User: The target is a HicA family toxin of a type II toxin-antitoxin system from Micrococcales: MKEAKRGEVEKFLREQGYSVASDKGDHTKWSKPGARSIPLPRHNRISPGVLRSIEKVIGHLPEEWK

The starting antibody Fv is: VH: QVQLVQSGAEVKKPGSSVKVSCKASGGTFDMITISWVRQAPGQGLEWMGWIVTNGVFKNYAQKFQGRVIITADESSNTAYMELNSLKSEDTAVYYCAKITYFSDSGSRYSGTSAVGIWGQGTMVTVSS VL: DIVLTQTPLSLPVSLGDQASISCRSSQSLLDDDGNNYLHWYLQKPGQSPKLLIYKASNRASGVPDRFSGSGSGTDFTLKISRVEAEDLGVYFCSQILSIDDITFGAGTKLELK

In silico complex, binder last:
Amino acid sequence: MKEAKRGEVEKFLREQGYSVASDKGDHTKWSKPGARSIPLPRHNRISPGVLRSIEKVIGHLPEEWK
Amino acid sequence: QVQLVQSGAEVKKPGSSVKVSCKASGGTFDMITISWVRQAPGQGLEWMGWIVTNGVFKNYAQKFQGRVIITADESSNTAYMELNSLKSEDTAVYYCAKITYFSDSGSRYSGTSAVGIWGQGTMVTVSS
Amino acid sequence: DIVLTQTPLSLPVSLGDQASISCRSSQSLLDDDGNNYLHWYLQKPGQSPKLLIYKASNRASGVPDRFSGSGSGTDFTLKISRVEAEDLGVYFCSQILSIDDITFGAGTKLELK
């Protein structure tokens, strides 16, 4: 698992039907009806650990992050 | 603001396990990230892993994979760190700390996430 | 792993002195957003660490203006313009390019001569 840029992860989340439910505090909270919310760190790089956790919620990731 | 209160000191034998608790109180507890860091006596700081308090988002430092288990209980606002197969070299103060967003004045996009709020520490002594 | 090397490891001072602490990183901490992901902490005796400076040069809330951070890329400096008794303790630099790979310098003990 590679790391990814926050903007790339945000683009992927939008493509999967997520939207920002909260953009304050320590995370940007991404939500989709019927799905577990995704806490995206307010950080330029999104770590492999966060990406693996997103994959557990969504079921897949872009191949270039693997 | 969020405060982190840890469980008390423990004395353990080699080969056993320890589980340290970290209760968050005050402020908003929704989806905060708790990092675990240890400090051996007279030594520097060593990151062990992190968890988001929803229990699903977590990761471990490579050095501790296979020995550390980090969990969270949303109902009690408590994170836990369990270290197995203890050795004398695991004698340290174990800290929980909140990953906190720090913004530059006047801009919500020019900040960073850093280790900000620390618990008081839990001394774990491993001796035969 | 990104290694942070602090110098000096011990810094004896008199109250009122200027103090300067160096942190060198094995890799650049300047990311493509123009930020340096290097932070400074103070750990007073018997206490947990507290954040002083984030992103190389920004003072955390409540930190006096006698503390300043500078540097970019691999070389960073923390300065204290006039050391007070409450400033004594161990100073750590830390890098967080990613929350999965947090590393710390070995520390610099600021102590009275």

Where do they meet?

Model: The VH loops cover target strand residues His27, Lys29 and Pro39, a helix bearing Val50 and Ser53, and loop residues Asp26 and Arg42. VL meets the target's His43 to Ser47. Binder residues carry VH or VL here, all others are the target's, and numbering is sequential along each chain. Every structure and change in binding is computed, not measured.

User: What happens with VH methionine 31 to phenylalanine and valine 56 to isoleucine?

Model: Computed binding goes up, making this variant the incumbent. VH Phe31 gives up a backbone hydrogen bond to His27 but rests against it, keeping Lys29 and Pro39. VH Ile56 still touches Arg36. The ring may cover this patch better, though either edit could be responsible.

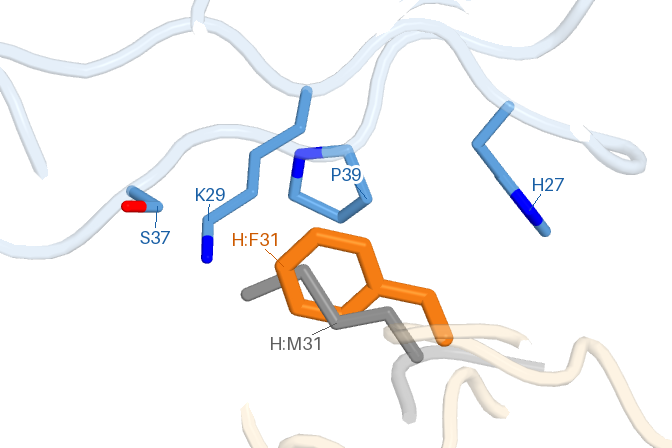
VH methionine 31 to phenylalanine near His27, Lys29 and Pro39, with the old side chain gray, the new orange and target residues blue. Here and below, any dashes link polar atoms that lie close in one sampled model; the text counts only contacts that most of the models share.

User: And VH valine 52 to isoleucine, phenylalanine 57 to isoleucine and arginine 108 to glutamate?

Model: The modelled interaction gets much weaker. VH Ile52 keeps Pro39, but VH Ile57 misses Ile38 and Ile54, which the ring reached. VH Glu108 replaces a hydrogen bond to Asp23's backbone with a like charge nearby. Poorer packing and repulsion may both contribute.

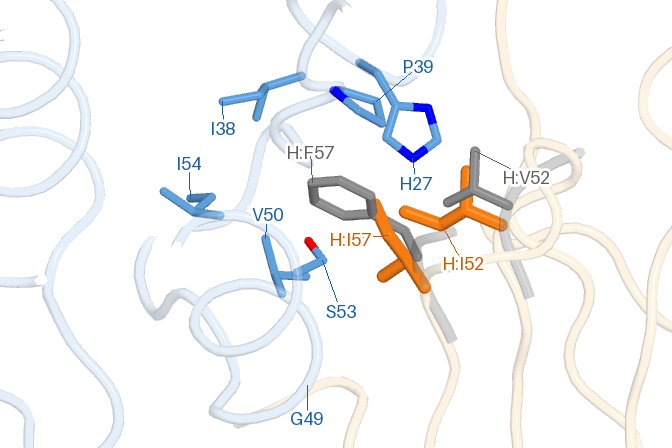
VH phenylalanine 57 and valine 52, each to isoleucine, near Ile38, Pro39 and Ile54.

User: What about VH arginine 108 to serine and threonine 112 to glycine?

Model: The pair is expected to help and joins the incumbent. VH Ser108 drops the Asp23 bond, while VH Gly112 only grazes His43, as threonine did. Elsewhere, VH Asp30 trades Lys29 for Ser22, and VH Asn54 meets Pro39. Removing a positive charge near Arg42 might matter, but the contacts give no clear explanation.

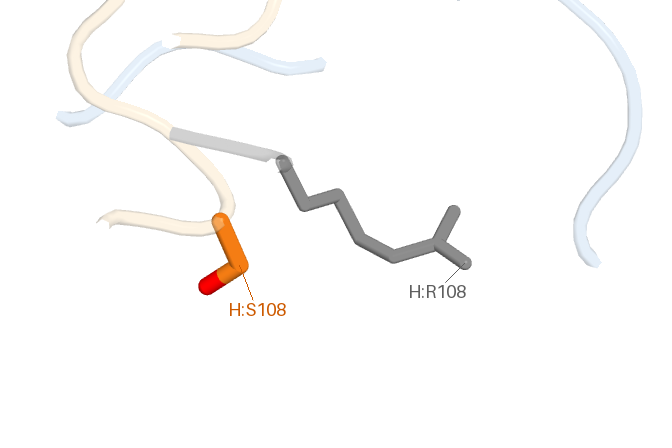
VH arginine 108 to serine, with the old binder overlaid on the new pose and no target residue near enough to draw.

User: VH phenylalanine 57 to threonine with tyrosine 101 to asparagine?

Model: This variant is predicted to bind far more weakly. VH Thr57 hydrogen-bonds to Ser53 but leaves Ile38, Pro39 and Ile54. VH Asn101 adds backbone bonds but loses Pro41 and His43. Polar bonds apparently cannot replace the rings' coverage.

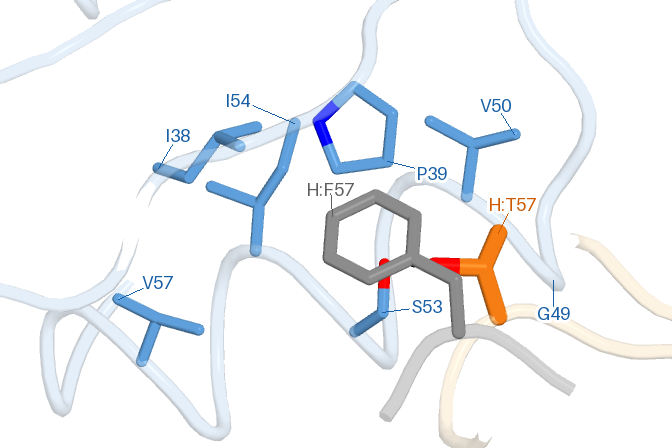
VH phenylalanine 57 to threonine among Ile38, Pro39, Ser53 and Ile54.

User: How do VH phenylalanine 57 to leucine and lysine 58 to glycine fare?

Model: Computed binding goes down sharply. VH Leu57 is hydrophobic yet falls short of Ile38 and Ile54, suggesting that shape matters too. VH Gly58 keeps the backbone bond to Ser53, though it may loosen the loop.

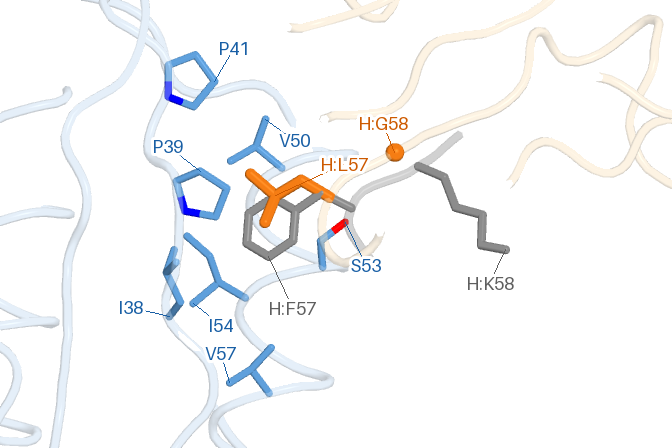
VH phenylalanine 57 to leucine and lysine 58 to glycine near Ile38, Ser53 and Ile54.

User: And VH valine 52 to threonine with tyrosine 109 to aspartate?

Model: They are predicted to be very harmful. VH Thr52 stays on Pro39. VH Tyr109 lies against Arg6, Arg42, His43 and Asn44, pairing backbones with Asn44, whereas aspartate holds none of them steadily. That loss is the likelier cause.

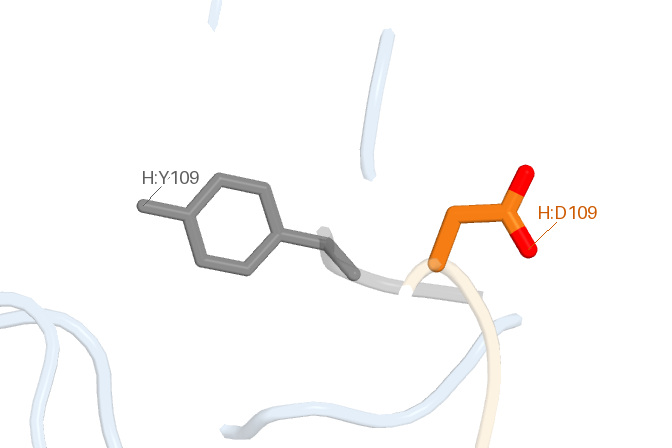
VH tyrosine 109 to aspartate, with the old binder overlaid on the new pose and no target residue in range.

User: What if VH asparagine 54 and tyrosine 101 both go to arginine?

Model: Expect that to hurt badly. VH Arg54 leaves Pro39 and just brushes Arg36. VH Arg101 bonds to the Asp23 and Lys24 backbones, but abandons Asp26, Pro41 and His43 and sits close to Arg42, which probably repels it.

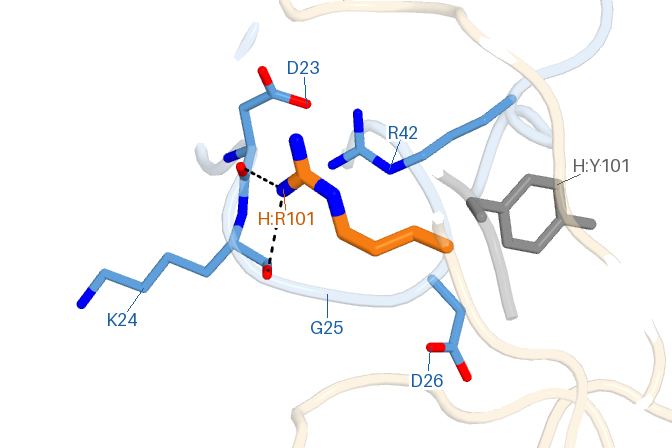
VH tyrosine 101 to arginine near Asp23, Lys24 and Arg42, with the old binder overlaid on the new pose.

User: VH phenylalanine 57 to asparagine and tyrosine 101 to tryptophan?

Model: The modelled interaction weakens greatly. VH Asn57 bonds to Ser53 but loses Ile38, Val50 and Ile54. VH Trp101 gains a backbone bond to Asp26 yet misses Pro41 and His43, so a bigger ring need not cover more.

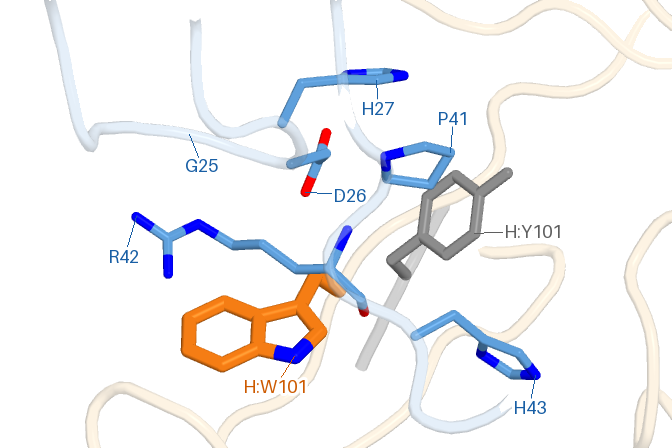
VH tyrosine 101 to tryptophan near Asp26, Pro41, Arg42 and His43.

User: What about VH threonine 33 to serine, with VL tyrosine 37 to asparagine and isoleucine 99 to proline?

Model: This variant is predicted to bind more tightly and becomes the incumbent. VH Ser33 loses a hydrogen bond to His27, and VL Asn37 sheds faint contacts with His43 and Arg45. VL Pro99 settles against Ser47, which isoleucine only skimmed, and VL Asp33 bonds to Asn44. Proline may steady its loop, but no edit is isolated.

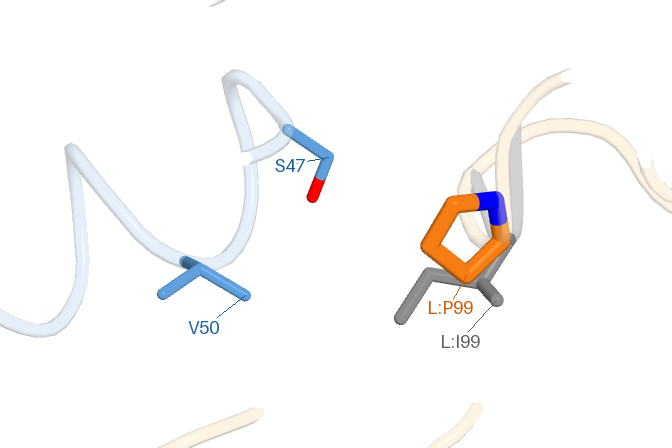
VL isoleucine 99 to proline beside Ser47 and Val50.

User: VH phenylalanine 31 to aspartate with VL aspartate 101 to arginine?

Model: Computed binding goes down steeply. VH Asp31 makes only a backbone bond to His27, giving up the ring's packing on His27, Lys29 and Pro39. VL Arg101 scarcely reaches Ser47, where aspartate had no steady contact. The uncovered patch is a plausible cause.

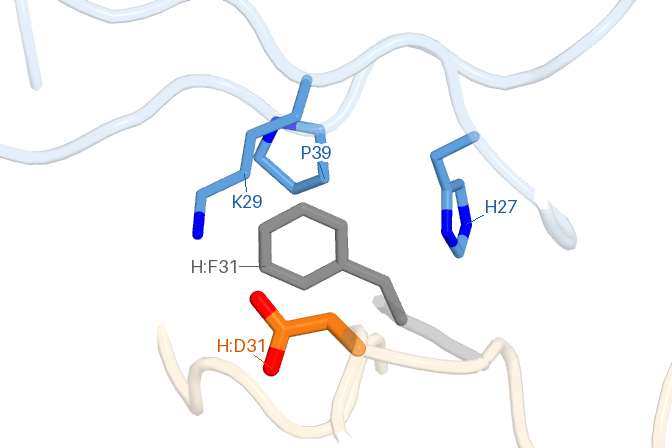
VH phenylalanine 31 to aspartate near His27, Lys29 and Pro39.

User: And VH valine 52 to threonine, serine 108 to aspartate and tyrosine 109 to aspartate?

Model: The combination is predicted to be severely harmful. No reliable pose emerges, so the new contacts are unknown. Removing VH Tyr109 from the Arg42 loop is one suspect.

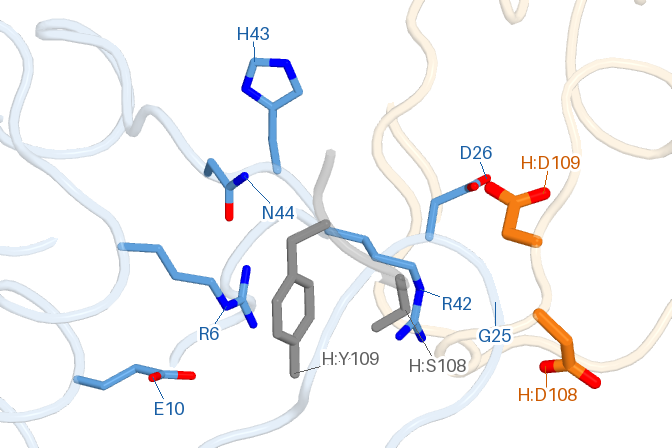
VH tyrosine 109 and serine 108, each to aspartate, overlaid on the earlier pose near Arg6, Arg42 and Asn44.

User: VH phenylalanine 29 to aspartate, lysine 58 to isoleucine and tyrosine 109 to aspartate?

Model: The modelled interaction gets far weaker. VH Asp29 moves from the edge of Lys24 to Gly25, near the like-charged Asp26. VH Ile58 retains the Ser53 bond. VH Asp109 forms a salt bridge with Arg6, seemingly a poor trade for tyrosine's broad contact.

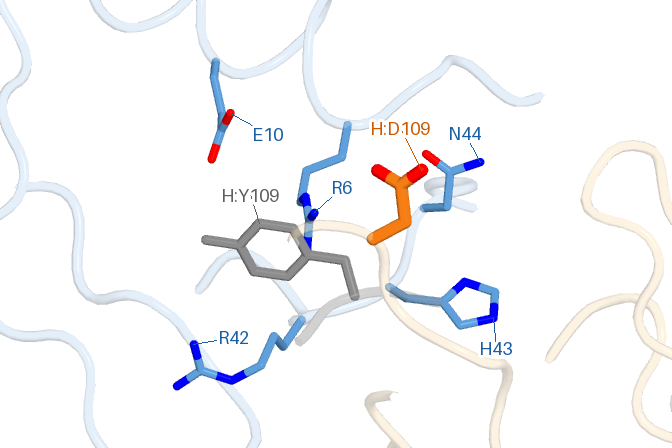
VH tyrosine 109 to aspartate near Arg6, Arg42, His43 and Asn44.

User: How about VH tyrosine 101 to lysine and VL proline 99 to histidine?

Model: They are expected to hurt considerably. VH Lys101 keeps only Arg42, losing Asp26, Pro41 and His43. VL His99 shifts from Ser47 to Pro41 and His43, hydrogen-bonding to the latter, but evidently does not compensate.

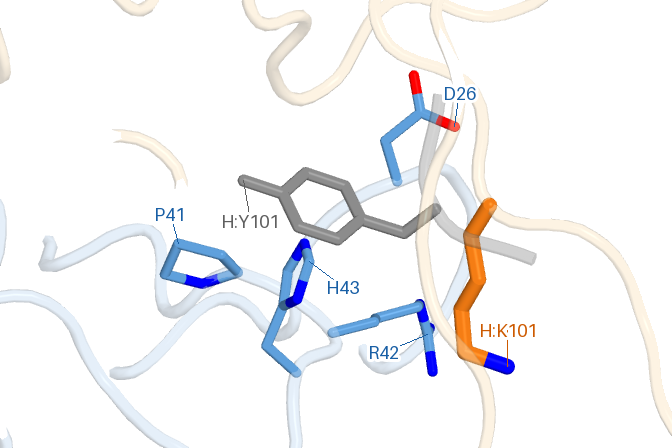
VH tyrosine 101 to lysine near Asp26, Pro41, Arg42 and His43.

User: VH isoleucine 32 to phenylalanine with VL leucine 97 to aspartate?

Model: Computed binding drops a long way. VH Phe32 remains peripheral, near Asp26 and His27. VL Asp97 gains a salt bridge with Arg45, its backbone bond moving from Arg45 to His43. Those contacts don't explain the drop, though packing on Lys24, Pro39 and Gly49 slips elsewhere.

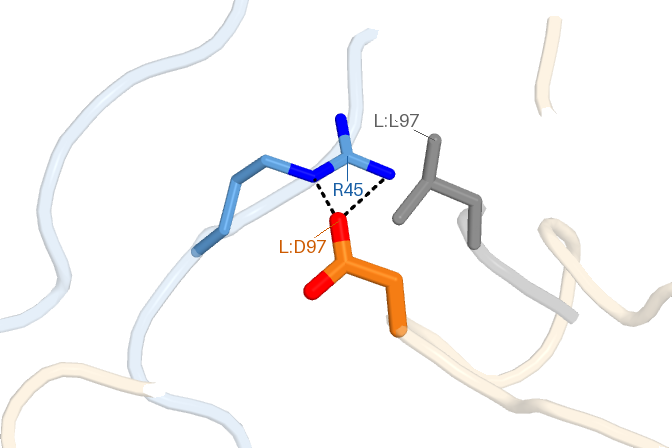
VL leucine 97 to aspartate beside Arg45.

User: And VH lysine 58 to leucine with tyrosine 109 to glutamate?

Model: This variant is predicted to bind more weakly. VH Leu58 loses the backbone bond to Ser53, and VH Glu109 keeps none of tyrosine's contacts. Acidity alone seems insufficient beside these arginines.

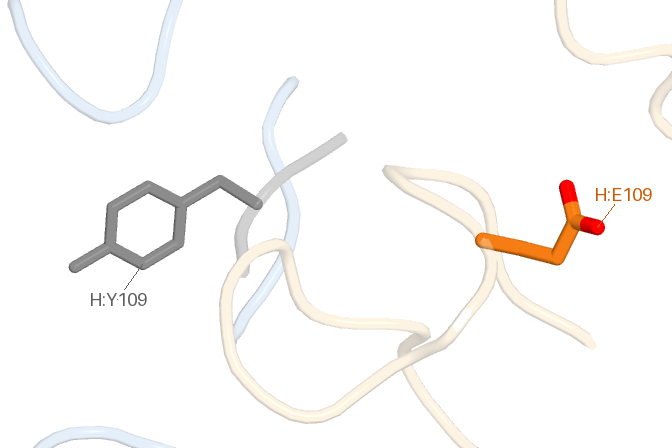
VH tyrosine 109 to glutamate, with the old binder overlaid on the new pose and no target residue nearby.

User: VH tryptophan 50 to methionine and serine 108 to aspartate, plus VL aspartate 33 to serine?

Model: The set is predicted to be highly harmful. VH Met50 loses tryptophan's hold on Gly49 and Val50, perhaps because a flat ring suits the surface glycine exposes. VH Asp108 still only grazes Arg42, and VL Ser33 keeps the Asn44 bond without the packing.

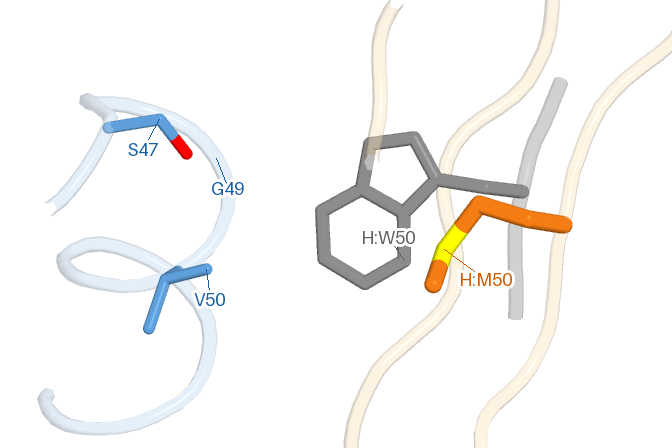
VH tryptophan 50 to methionine near Ser47, Gly49 and Val50.

User: What about VH phenylalanine 31 to leucine and phenylalanine 57 to glutamine?

Model: The modelled interaction becomes much weaker. VH Leu31 keeps His27 and Pro39 but not Lys29. VH Gln57 bonds to Pro39's backbone yet misses Ile38 and Ile54, probably leaving that hydrophobic hollow underfilled.

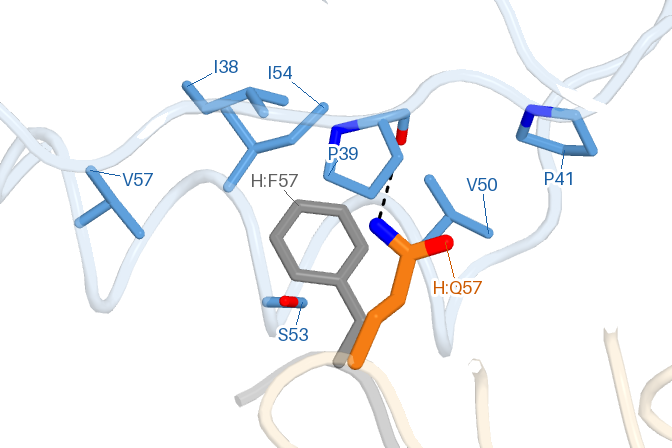
VH phenylalanine 57 to glutamine among Ile38, Pro39 and Ile54.

User: And VH serine 33 to glutamine with tyrosine 101 to phenylalanine?

Model: The pair is predicted to be harmless, with binding about level, so the incumbent stays. VH Gln33 gains a hydrogen bond to His27. VH Phe101 keeps all of tyrosine's contacts, suggesting the ring matters more than the hydroxyl.

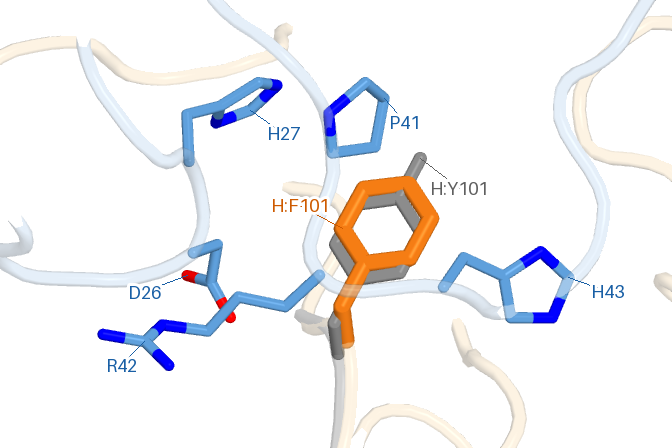
VH tyrosine 101 to phenylalanine near Asp26, Pro41, Arg42 and His43.

User: Which design comes out best?

Model: The incumbent, with VH Phe31, Ser33, Ile56, Ser108 and Gly112, and VL Asn37 and Pro99. Its pose is confident, and it is predicted to bind far more tightly than the start: VH: QVQLVQSGAEVKKPGSSVKVSCKASGGTFDFISISWVRQAPGQGLEWMGWIVTNGIFKNYAQKFQGRVIITADESSNTAYMELNSLKSEDTAVYYCAKITYFSDSGSSYSGGSAVGIWGQGTMVTVSS VL: DIVLTQTPLSLPVSLGDQASISCRSSQSLLDDDGNNNLHWYLQKPGQSPKLLIYKASNRASGVPDRFSGSGSGTDFTLKISRVEAEDLGVYFCSQILSPDDITFGAGTKLELK

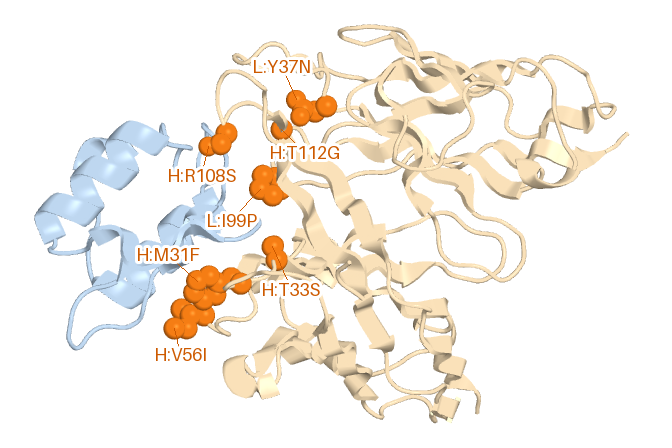
The final complex, target pale blue and binder pale orange, with changed side chains as orange spheres.

User: What does this target want from a binder?

Model: The predictions favor well-fitted aromatic rings, although edits always come in groups, so individual roles are inferred. VH Phe57 fills the hollow by Ile38 and Ile54, VH Phe31 covers His27, Lys29 and Pro39, and VH Trp50 lies on Gly49 and Val50. Along the Arg42 loop, they favor VH Tyr109 and tyrosine or phenylalanine at VH 101.

Around these, the best design has small residues at VH 108 and 112, VL Pro99 on Ser47, and salt bridges from VH Lys98 to Asp26 and VL Asp31 to Arg45. The predictions argue against placing like charges beside Asp23, Asp26 or Arg42, and against trading a ring for an aliphatic, polar or charged side chain, even when that brings a new hydrogen bond or salt bridge.